Side-chain substitutions in a minibinder for a betaproteobacterial ATP-binding protein

The target was an ATP-binding protein from Betaproteobacteria, possibly a single domain of it: MNPPEFERFQGNAQDRGVLFYYAGAFSPPVIAAAADSLKTRLATEDASGPAKRKLFSTFVEMAQNILHYAADTPAADGSPPAPHGAIAVGREDDPGSTGHYWIVCRNPVDQAYVERLACKLDAVRAMSLEQIKQSYREQLRNAEHARTDTISRGAGLGLLTIARDACAPLEYSFTPTTDPSGRTTLFYVKACI

The starting design was a minibinder of 63 residues: MTREEARQRRDEILERVRKAKKEGTLTAELKVNELMEAIRLMEFLTDEEHDKLDEEFDAIVNQ

In silico complex, binder last:
Amino acid sequence: MNPPEFERFQGNAQDRGVLFYYAGAFSPPVIAAAADSLKTRLATEDASGPAKRKLFSTFVEMAQNILHYAADTPAADGSPPAPHGAIAVGREDDPGSTGHYWIVCRNPVDQAYVERLACKLDAVRAMSLEQIKQSYREQLRNAEHARTDTISRGAGLGLLTIARDACAPLEYSFTPTTDPSGRTTLFYVKACI
Amino acid sequence: MTREEARQRRDEILERVRKAKKEGTLTAELKVNELMEAIRLMEFLTDEEHDKLDEEFDAIVNQ
């Protein structure tokens, strides 16, 4: 990376309204530091208190999804494999958008989860806001009583939180990875806030 | 969950975080787990109550 290359990178980030970007291994210390950094960055934004809260909560939920559900990536230095992904937050500049912010994440996921995750996302995208709120309350109640493996039920409460706070249906996609084993695919999700 | 139950959970979250901070046991993992618990109360608290929770949480962890 030379100075002209860095200037182009910085210019692209500014043109897209990027407020925060992280790519790499995810861990509780990384999430804590990223959350603190984003909160500081949002303190100078003109957005309403509710919008900042929704953006922050969506960020934390997406980061937790990477931590718990991203396929592990071996480290080059021989460190144990760890979940990896990218997360970004930015200001929306599309005059046709009803939201003021976007948040995206992209991480590899086990191919075995793709169908279930797509079904969950499609189901949530078909719900009204009131249906999302009702489903959230039901899942929260069930988790408190049953104490069962709620992770194996998919990204239940986290996904419902993200969908409840978004100003439009979640956008998602799956694309092939460069992984020659074919065991993973790249999962992308975007929320507009 | 009722709003009163959510307020009780809010107070429990803050007490656990205060105790962990004071005892030097507030790891990044515990901080993120409690932050997630606080976020999940948003549906049941007013905007004012959630602003207060956020402020108090930050004040404790940034001491």
């Amino acid at each position: 990376m030379n100075p002209p290359e860095f200037e182009r990178f910085q210019g692209n980030a500014q043109d897209r309204g990027v407020l925060f970007y992280y790519a790499g291994a995810f861990s509780p210390p990384v999430i804590a530091a990223a959350a603190d950094s984003l909160k500081t960055r949002l303190a100078t934004e003109d957005a309403s208190g509710p919008a900042k809260r929704k953006l922050f909560s969506t960020f934390v939920e997406m980061a937790q999804n990477i931590l718990h559900y991203a396929a592990d990536t071996p480290a080059a230095d021989g460190s144990p494999p760890a979940p990896h992904g990218a997360i970004a937050v930015g200001r929306e500049d599309d005059p046709g958008s009803t939201g003021h912010y976007w948040i995206v994440c992209r991480n590899p996921v086990d191919q075995a989860y793709v169908e279930r995750l797509a079904c969950k996302l499609d189901a949530v995208r078909a719900m009204s806001l009131e249906q999302i709120k009702q489903s959230y309350r039901e899942q929260l109640r069930n988790a408190e009583h049953a104490r069962t493996d709620t992770i194996s039920r998919g990204a239940g409460l986290g996904l419902l939180t993200i969908a409840r706070d978004a100003c439009a249906p979640l956008e998602y996609s799956f694309t092939p990875t460069t992984d020659p084993s074919g065991r993973t695919t790249l999962f992308y999700v975007k929320a507009c806030i | 969950m009722t709003r009163e139950e959510a307020r009780q959970r809010r107070d429990e979250i803050l007490e656990r975080v205060r105790k962990a901070k004071k005892e030097g046991t507030l790891t990044a993992e515990l901080k993120v787990n409690e932050l997630m618990e606080a976020i999940r109360l948003m549906e049941f608290l007013t905007d004012e109550e959630h602003d207060k929770l956020d402020e108090e949480f930050d004040a404790i962890v940034n001491q």

The site was mostly helical. Target residues F56 and V60 offered a hydrophobic surface, with polar E61 and Q64 beside it and charged D36, K39 and R53 nearby. Further patches lay around target P28 and Y136. The binder laid its second helix across this site, with additional contacts from the first and third.

All structures and outcomes here came from prediction rather than measurement, with each substitution judged by the modelled interface.

1. We began with E29->H, in the binder's second helix, where the glutamate rested against target P28. Predicted binding was essentially unchanged. Histidine lay against the same proline, suggesting that this contact did not depend on a negative charge. The starting design stayed in place.

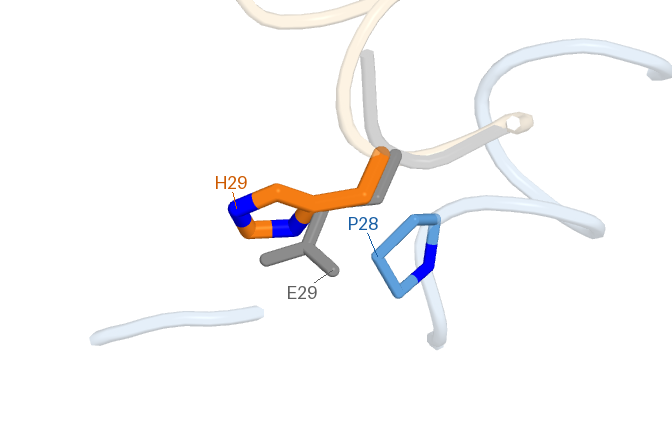
Binder substitution E29->H beside target P28, with the old side chain in gray, the new one in orange and the target in blue. Throughout, dashed lines are the polar contacts of just the one model drawn; the text follows the consensus of the predictions, so the two can differ.

2. Further along that helix came M36->Q, replacing a methionine that touched target V60, E61 and Q64. This was predicted to strengthen binding, and the variant became the best design so far. Glutamine gave up V60 but formed hydrogen bonds with E61 and Q64. Around it, binder N33 gained a hydrogen bond to target Q64, R40 a salt bridge to target E61, and I39 a contact with target F56, although a few packing contacts elsewhere disappeared. An amide can both donate and accept hydrogen bonds, which probably suited these polar neighbours better than methionine did.

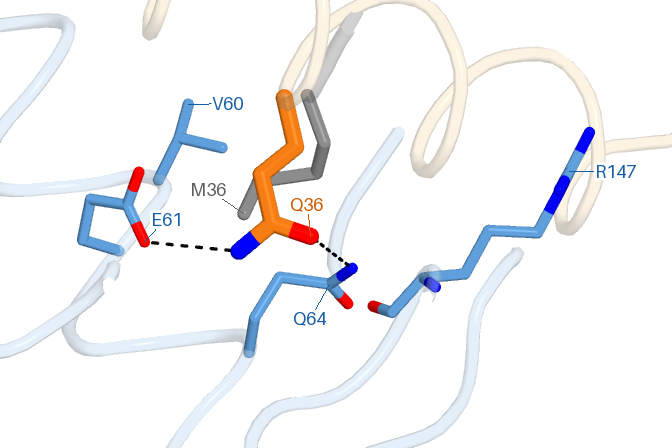
Binder M36->Q among target V60, E61, Q64 and R147.

3. K31->T, also in the second helix, replaced a lysine that formed a salt bridge with target D36. The predicted effect was neutral, and lysine was retained. Threonine made no consistent contact with the target, so the bridge apparently contributed little, as often happens when water competes for a charge pair.

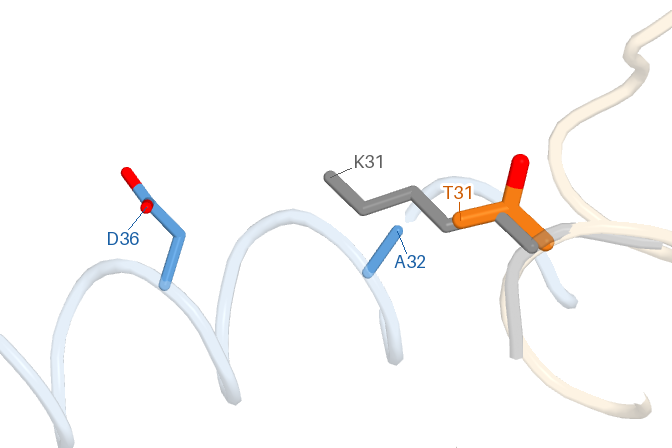
Binder K31->T with target A32 and D36.

4. In the binder's third helix, D51->I exchanged an aspartate paired with target R53 for a branched hydrocarbon. The variant was expected to bind about as well as the best design so far and was set aside. Isoleucine only grazed R53. Binder D47 also paired with that arginine, which may have made the lost bridge dispensable.

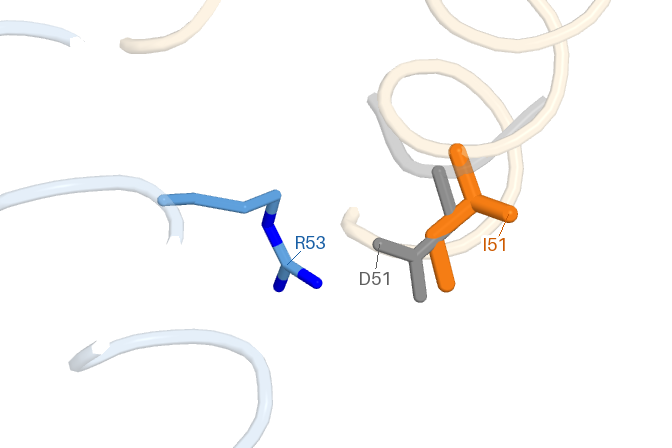
Binder D51->I next to target R53.

5. Back in the second helix, R40->M replaced an arginine that formed a salt bridge with target E61, made a backbone hydrogen bond to Y136 and lay against L157. This variant was expected to be a weaker binder, so arginine stayed. Methionine kept the backbone bond and touched target R153, but the salt bridge was gone, as were the contacts of binder N33 with target Q64 and binder I39 with target F56. Losing the charge opposite E61 was a plausible cause.

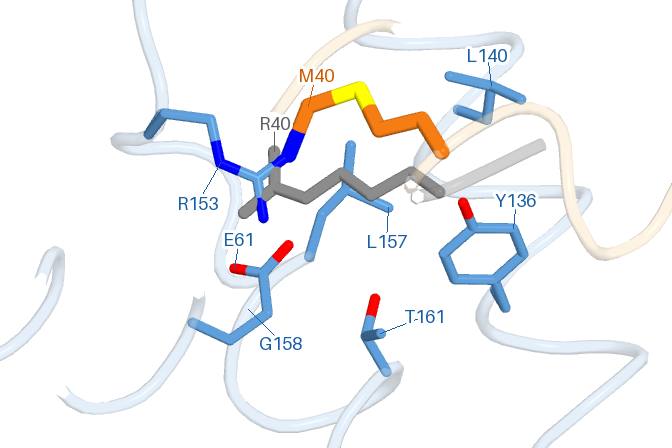
Binder R40->M amid target residues including E61, Y136, R153 and L157.

6. H50->Y changed a third-helix histidine that both leaned on target R53 and hydrogen-bonded to it. The predicted effect was positive, and tyrosine was carried forward alongside Q36. The new ring stayed against R53 without the hydrogen bond, while binder K31 picked up a contact with target A32. A broader aromatic face may have been a better partner for arginine's flat, charged group, although the contacts alone did not establish this.

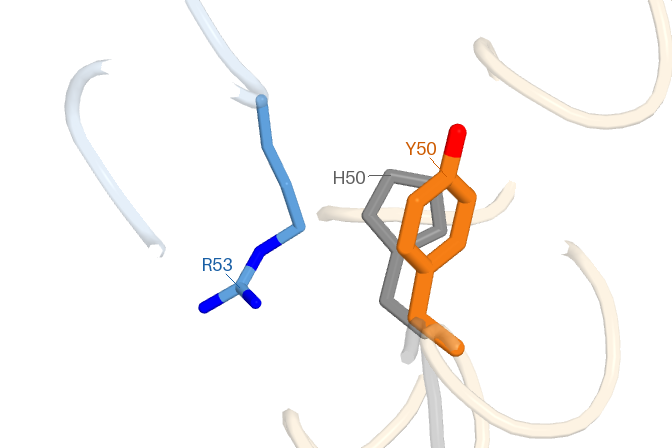
Binder H50->Y alongside target R53.

7. K52->E reversed the charge of a third-helix residue that had no persistent contact with the target. It made no appreciable difference to predicted binding and was not kept. Glutamate found no partner either, consistent with a position outside the interface.

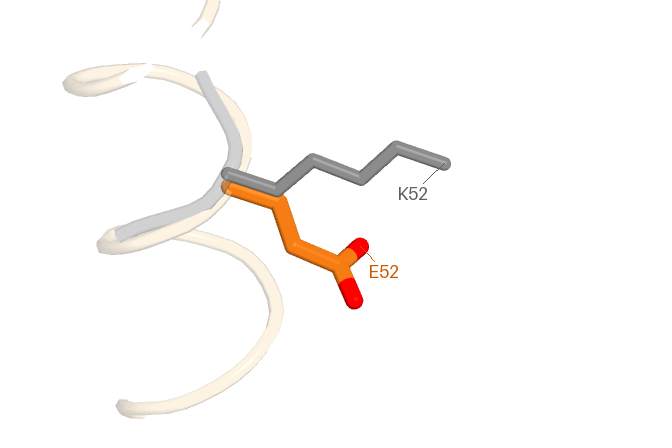
Binder K52->E, with no target residue near enough to be drawn.

8. With M42->N, a second-helix methionine lying against target R53 and K54 gave way to a shorter, polar residue. Expected binding remained much the same, and the best design so far kept methionine. Asparagine merely brushed R53, so the more extensive contact had probably been worth little.

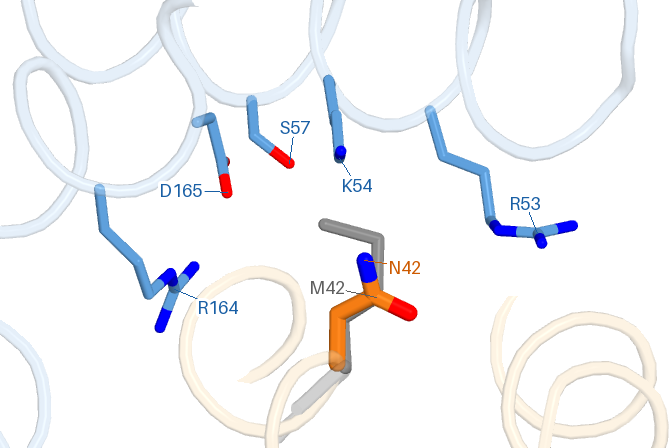
Binder M42->N near target R53, K54, S57, R164 and D165.

9. Next door, E43->Y replaced a glutamate that touched target K133 and R164 and formed a salt bridge with the latter. The prediction showed neither a gain nor a loss, so glutamate remained. Tyrosine settled against target R164 and D165 and hydrogen-bonded to D165. One set of interactions may simply have compensated for the other.

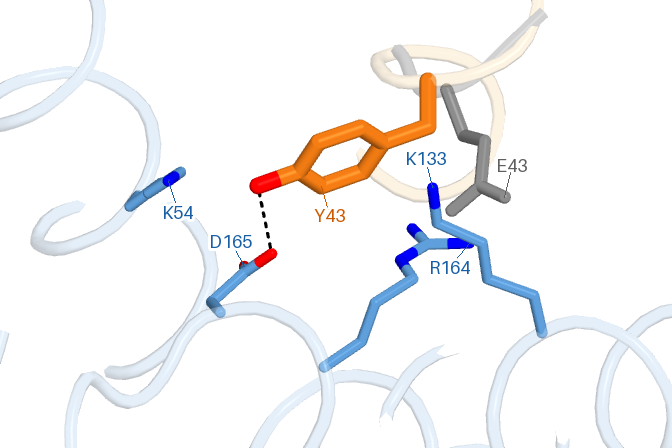
Binder E43->Y with target K54, K133, R164 and D165.

10. R40->H put a ring in place of the second-helix arginine that engaged target E61, Y136 and L157. The substitution was predicted to weaken binding and was dropped. Histidine preserved the backbone bond to Y136 and the contact with L157, but offered E61 a hydrogen bond instead of a salt bridge. Binder M42 also lost touch with target K54. Being shorter and usually uncharged, histidine probably could not reproduce arginine's attraction to the glutamate.

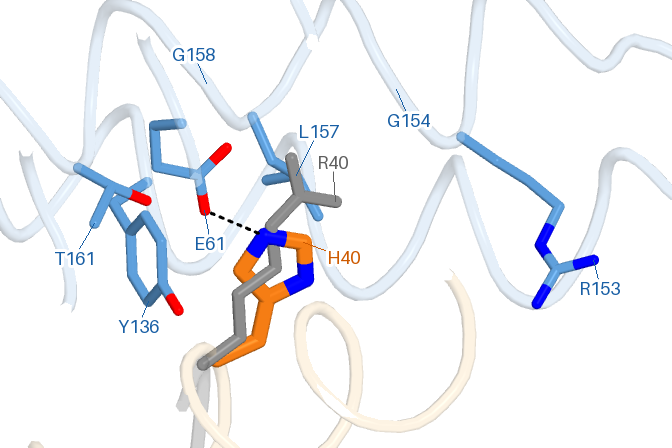
Binder R40->H among target residues including E61, Y136 and L157.

11. R40->M was then tested in the design carrying Y50, where the arginine still had those same target partners. The predicted effect was strongly negative, and R40 was retained. Methionine held the backbone bond to target Y136 and touched L140, but did not pair with E61. Binder M1, N33 and M42 lost their respective contacts with target L140, Q64 and K54. Every replacement at position 40 had kept the backbone bond and lost the salt bridge, which pointed to the charge pair as the important feature. Why the penalty was larger this time was less clear.

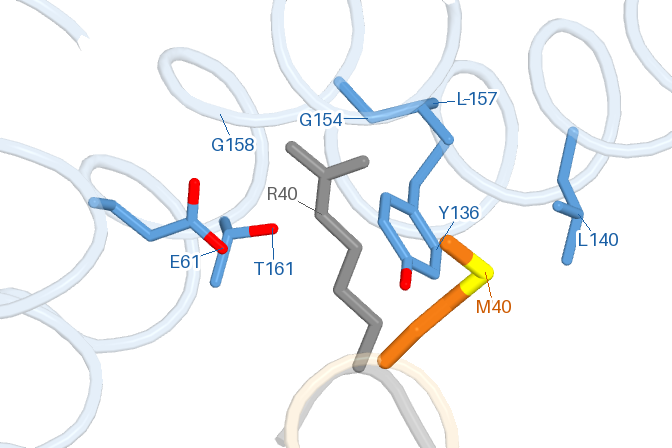
Binder R40->M with surrounding target residues, including E61, Y136, L140 and L157.

12. I39->L moved the branch point of a second-helix side chain seated against target F56, S57 and V60. The result was expected to be a stronger binder and became the best design so far. Leucine touched the same residues, while binder Q36 gained a contact with target V60 and binder K31 lost one with target A32. A subtly better fit was possible, but the contacts gave no clear explanation.

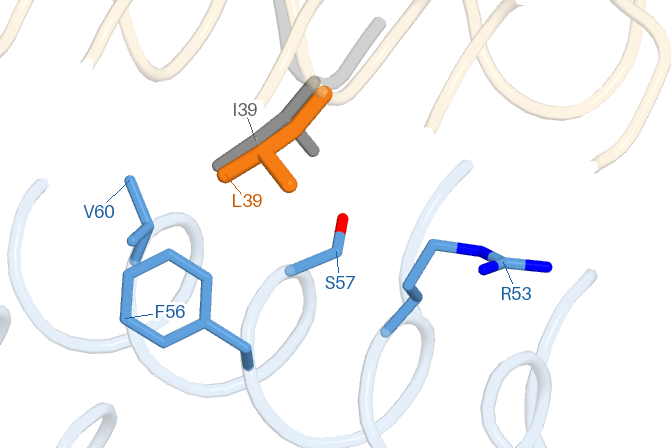
Binder I39->L facing target R53, F56, S57 and V60.

13. The next variant combined K31->H/L39->I/D54->L/N62->K. In the second helix, K31 had paired with target D36, and L39 had touched target F56, S57 and V60. In the third, D54 had formed a salt bridge with target K39, while N62 had no regular partner. Together the substitutions were predicted to strengthen binding, and all were carried forward. Binder L54 now lay against target F56, and K62 bridged to target D36. Binder H31 only skimmed target A32, and the restored I39 touched target E61 as well as leucine's partners. There were possible costs: binder K62 sat near the like charge of target K39, binder D58 sat near target D36, and binder Q36 and M42 lost contact with target V60 and K54, respectively. Extra hydrophobic cover for F56 and a new partner for D36 may have outweighed these, but no single substitution could be credited.

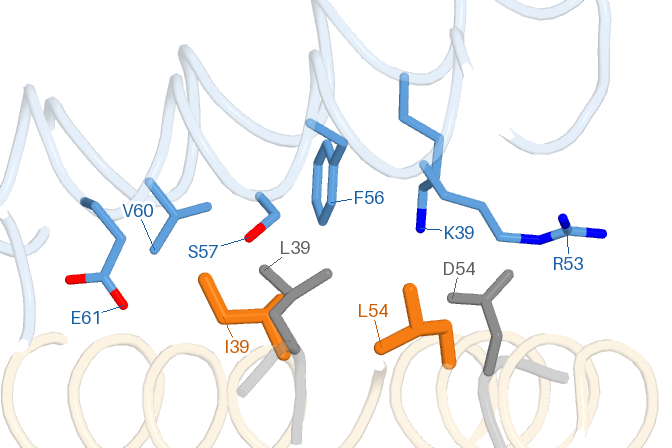
Binder L39->I/D54->L with target K39, R53, F56, S57, V60 and E61.

14. D47->S shortened a third-helix residue that lay against target R53 and formed a salt bridge with it. Predicted binding held steady, and the design kept its aspartate. Serine hardly reached R53. As at position 51, one bridge to this arginine seemed expendable, perhaps because the other aspartate and binder Y50 were still present.

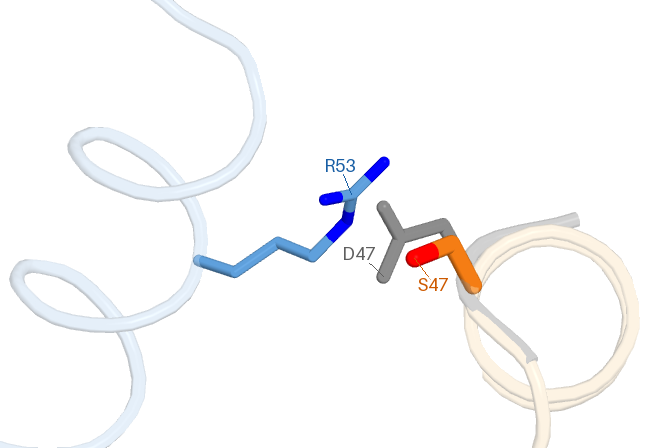
Binder D47->S beside target R53.

15. I39->L was tried in the new background, where the second-helix isoleucine contacted target F56, S57, V60 and E61. This time the predicted effect was negligible, so isoleucine stayed. Leucine kept all those partners except E61. Binder M42 regained target K54, but binder L54 lost its contact with target F56. The two leucines may have competed for the same surface, which could explain why the earlier benefit did not recur.

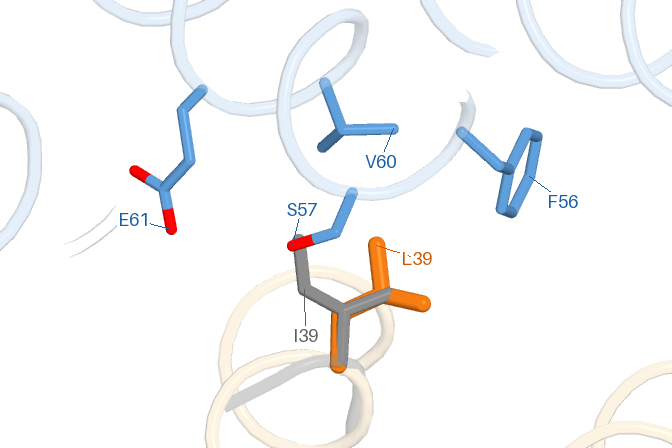
Binder I39->L against target F56, S57, V60 and E61.

16. In the binder's first helix, R9->F replaced an arginine that rested on target E144 and formed a salt bridge with it. The variant was expected to be a comparable binder and was not adopted. Phenylalanine made only glancing contact with E144, suggesting that this charge pair bore little of the load.

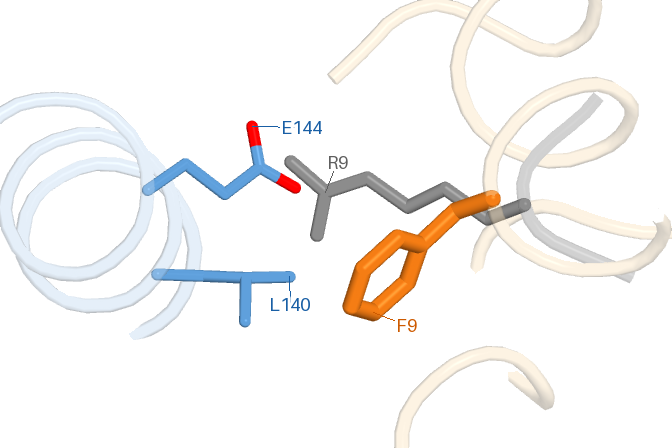
Binder R9->F near target L140 and E144.

17. R9->V/E29->D/I39->V/F44->R altered the first and second helices together. Beforehand, R9 had paired with target E144 and E29 had touched target P28. I39 had contacted target F56, S57, V60 and E61, and F44 had lain against target Y136, R137 and L140. Overall, predicted binding scarcely moved, leaving the best design so far in place. Binder V9 had no lasting contact, D29 stayed on P28, and V39 kept F56, S57 and V60. Binder R44 lost the aromatic packing and approached the like charge of target R137, E43 came near target D165, and R40 lost its backbone bond to target Y136. Regained contacts of binder Q36 with target V60 and binder M42 with target K54 may have compensated, but the contacts did not fully explain this tolerance.

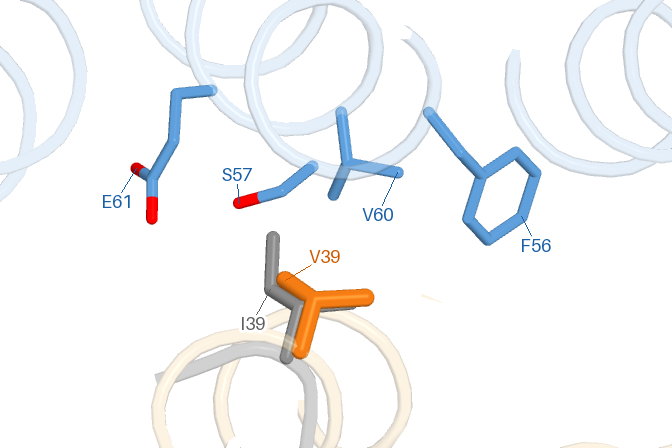
Binder I39->V with target F56, S57, V60 and E61.

The best design overall was variant 13: MTREEARQRRDEILERVRKAKKEGTLTAELHVNELQEAIRLMEFLTDEEYDKLLEEFDAIVKQ

It differed from the start by K31->H/M36->Q/H50->Y/D54->L/N62->K, with position 39 back at isoleucine. Its interface was modelled with confidence, and it was expected to be a much stronger binder than the starting design.

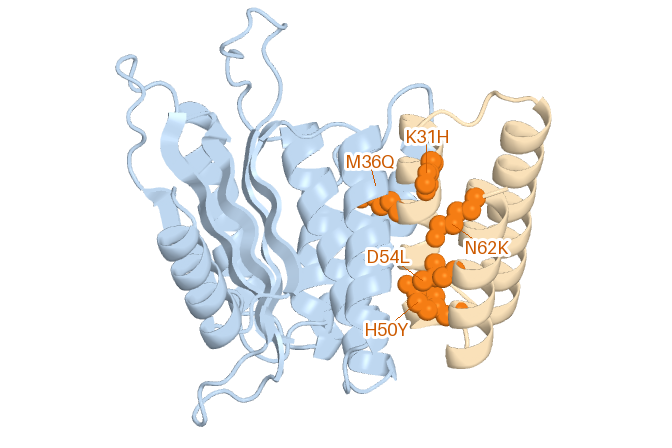
The final complex, with the target in pale blue, the binder in pale orange and the side chains that differ from the start as orange spheres.

So what did this target want from a binder? In the second helix, the predictions favored glutamine at 36, hydrogen-bonding to target E61 and Q64, and arginine at 40, pairing with E61. Between them, position 39 held a branched hydrophobic residue against target F56 and V60, with leucine's advantage over isoleucine depending on the surrounding sequence. In the third helix, they favored tyrosine at 50 against target R53. Leucine at 54 over target F56 and lysine at 62 opposite target D36 were supported only as part of a combination.

The predictions were largely indifferent to the substitutions tried at binder positions 29, 42 and 52, and to losing the salt bridge at 9, 31, 43, 47 or 51 individually. What they argued against was replacing R40 with methionine or histidine. The design they favored kept hydrophobic side chains over target F56 and V60, set an aromatic ring against R53, and gave E61 both a hydrogen-bonding partner and a positive charge.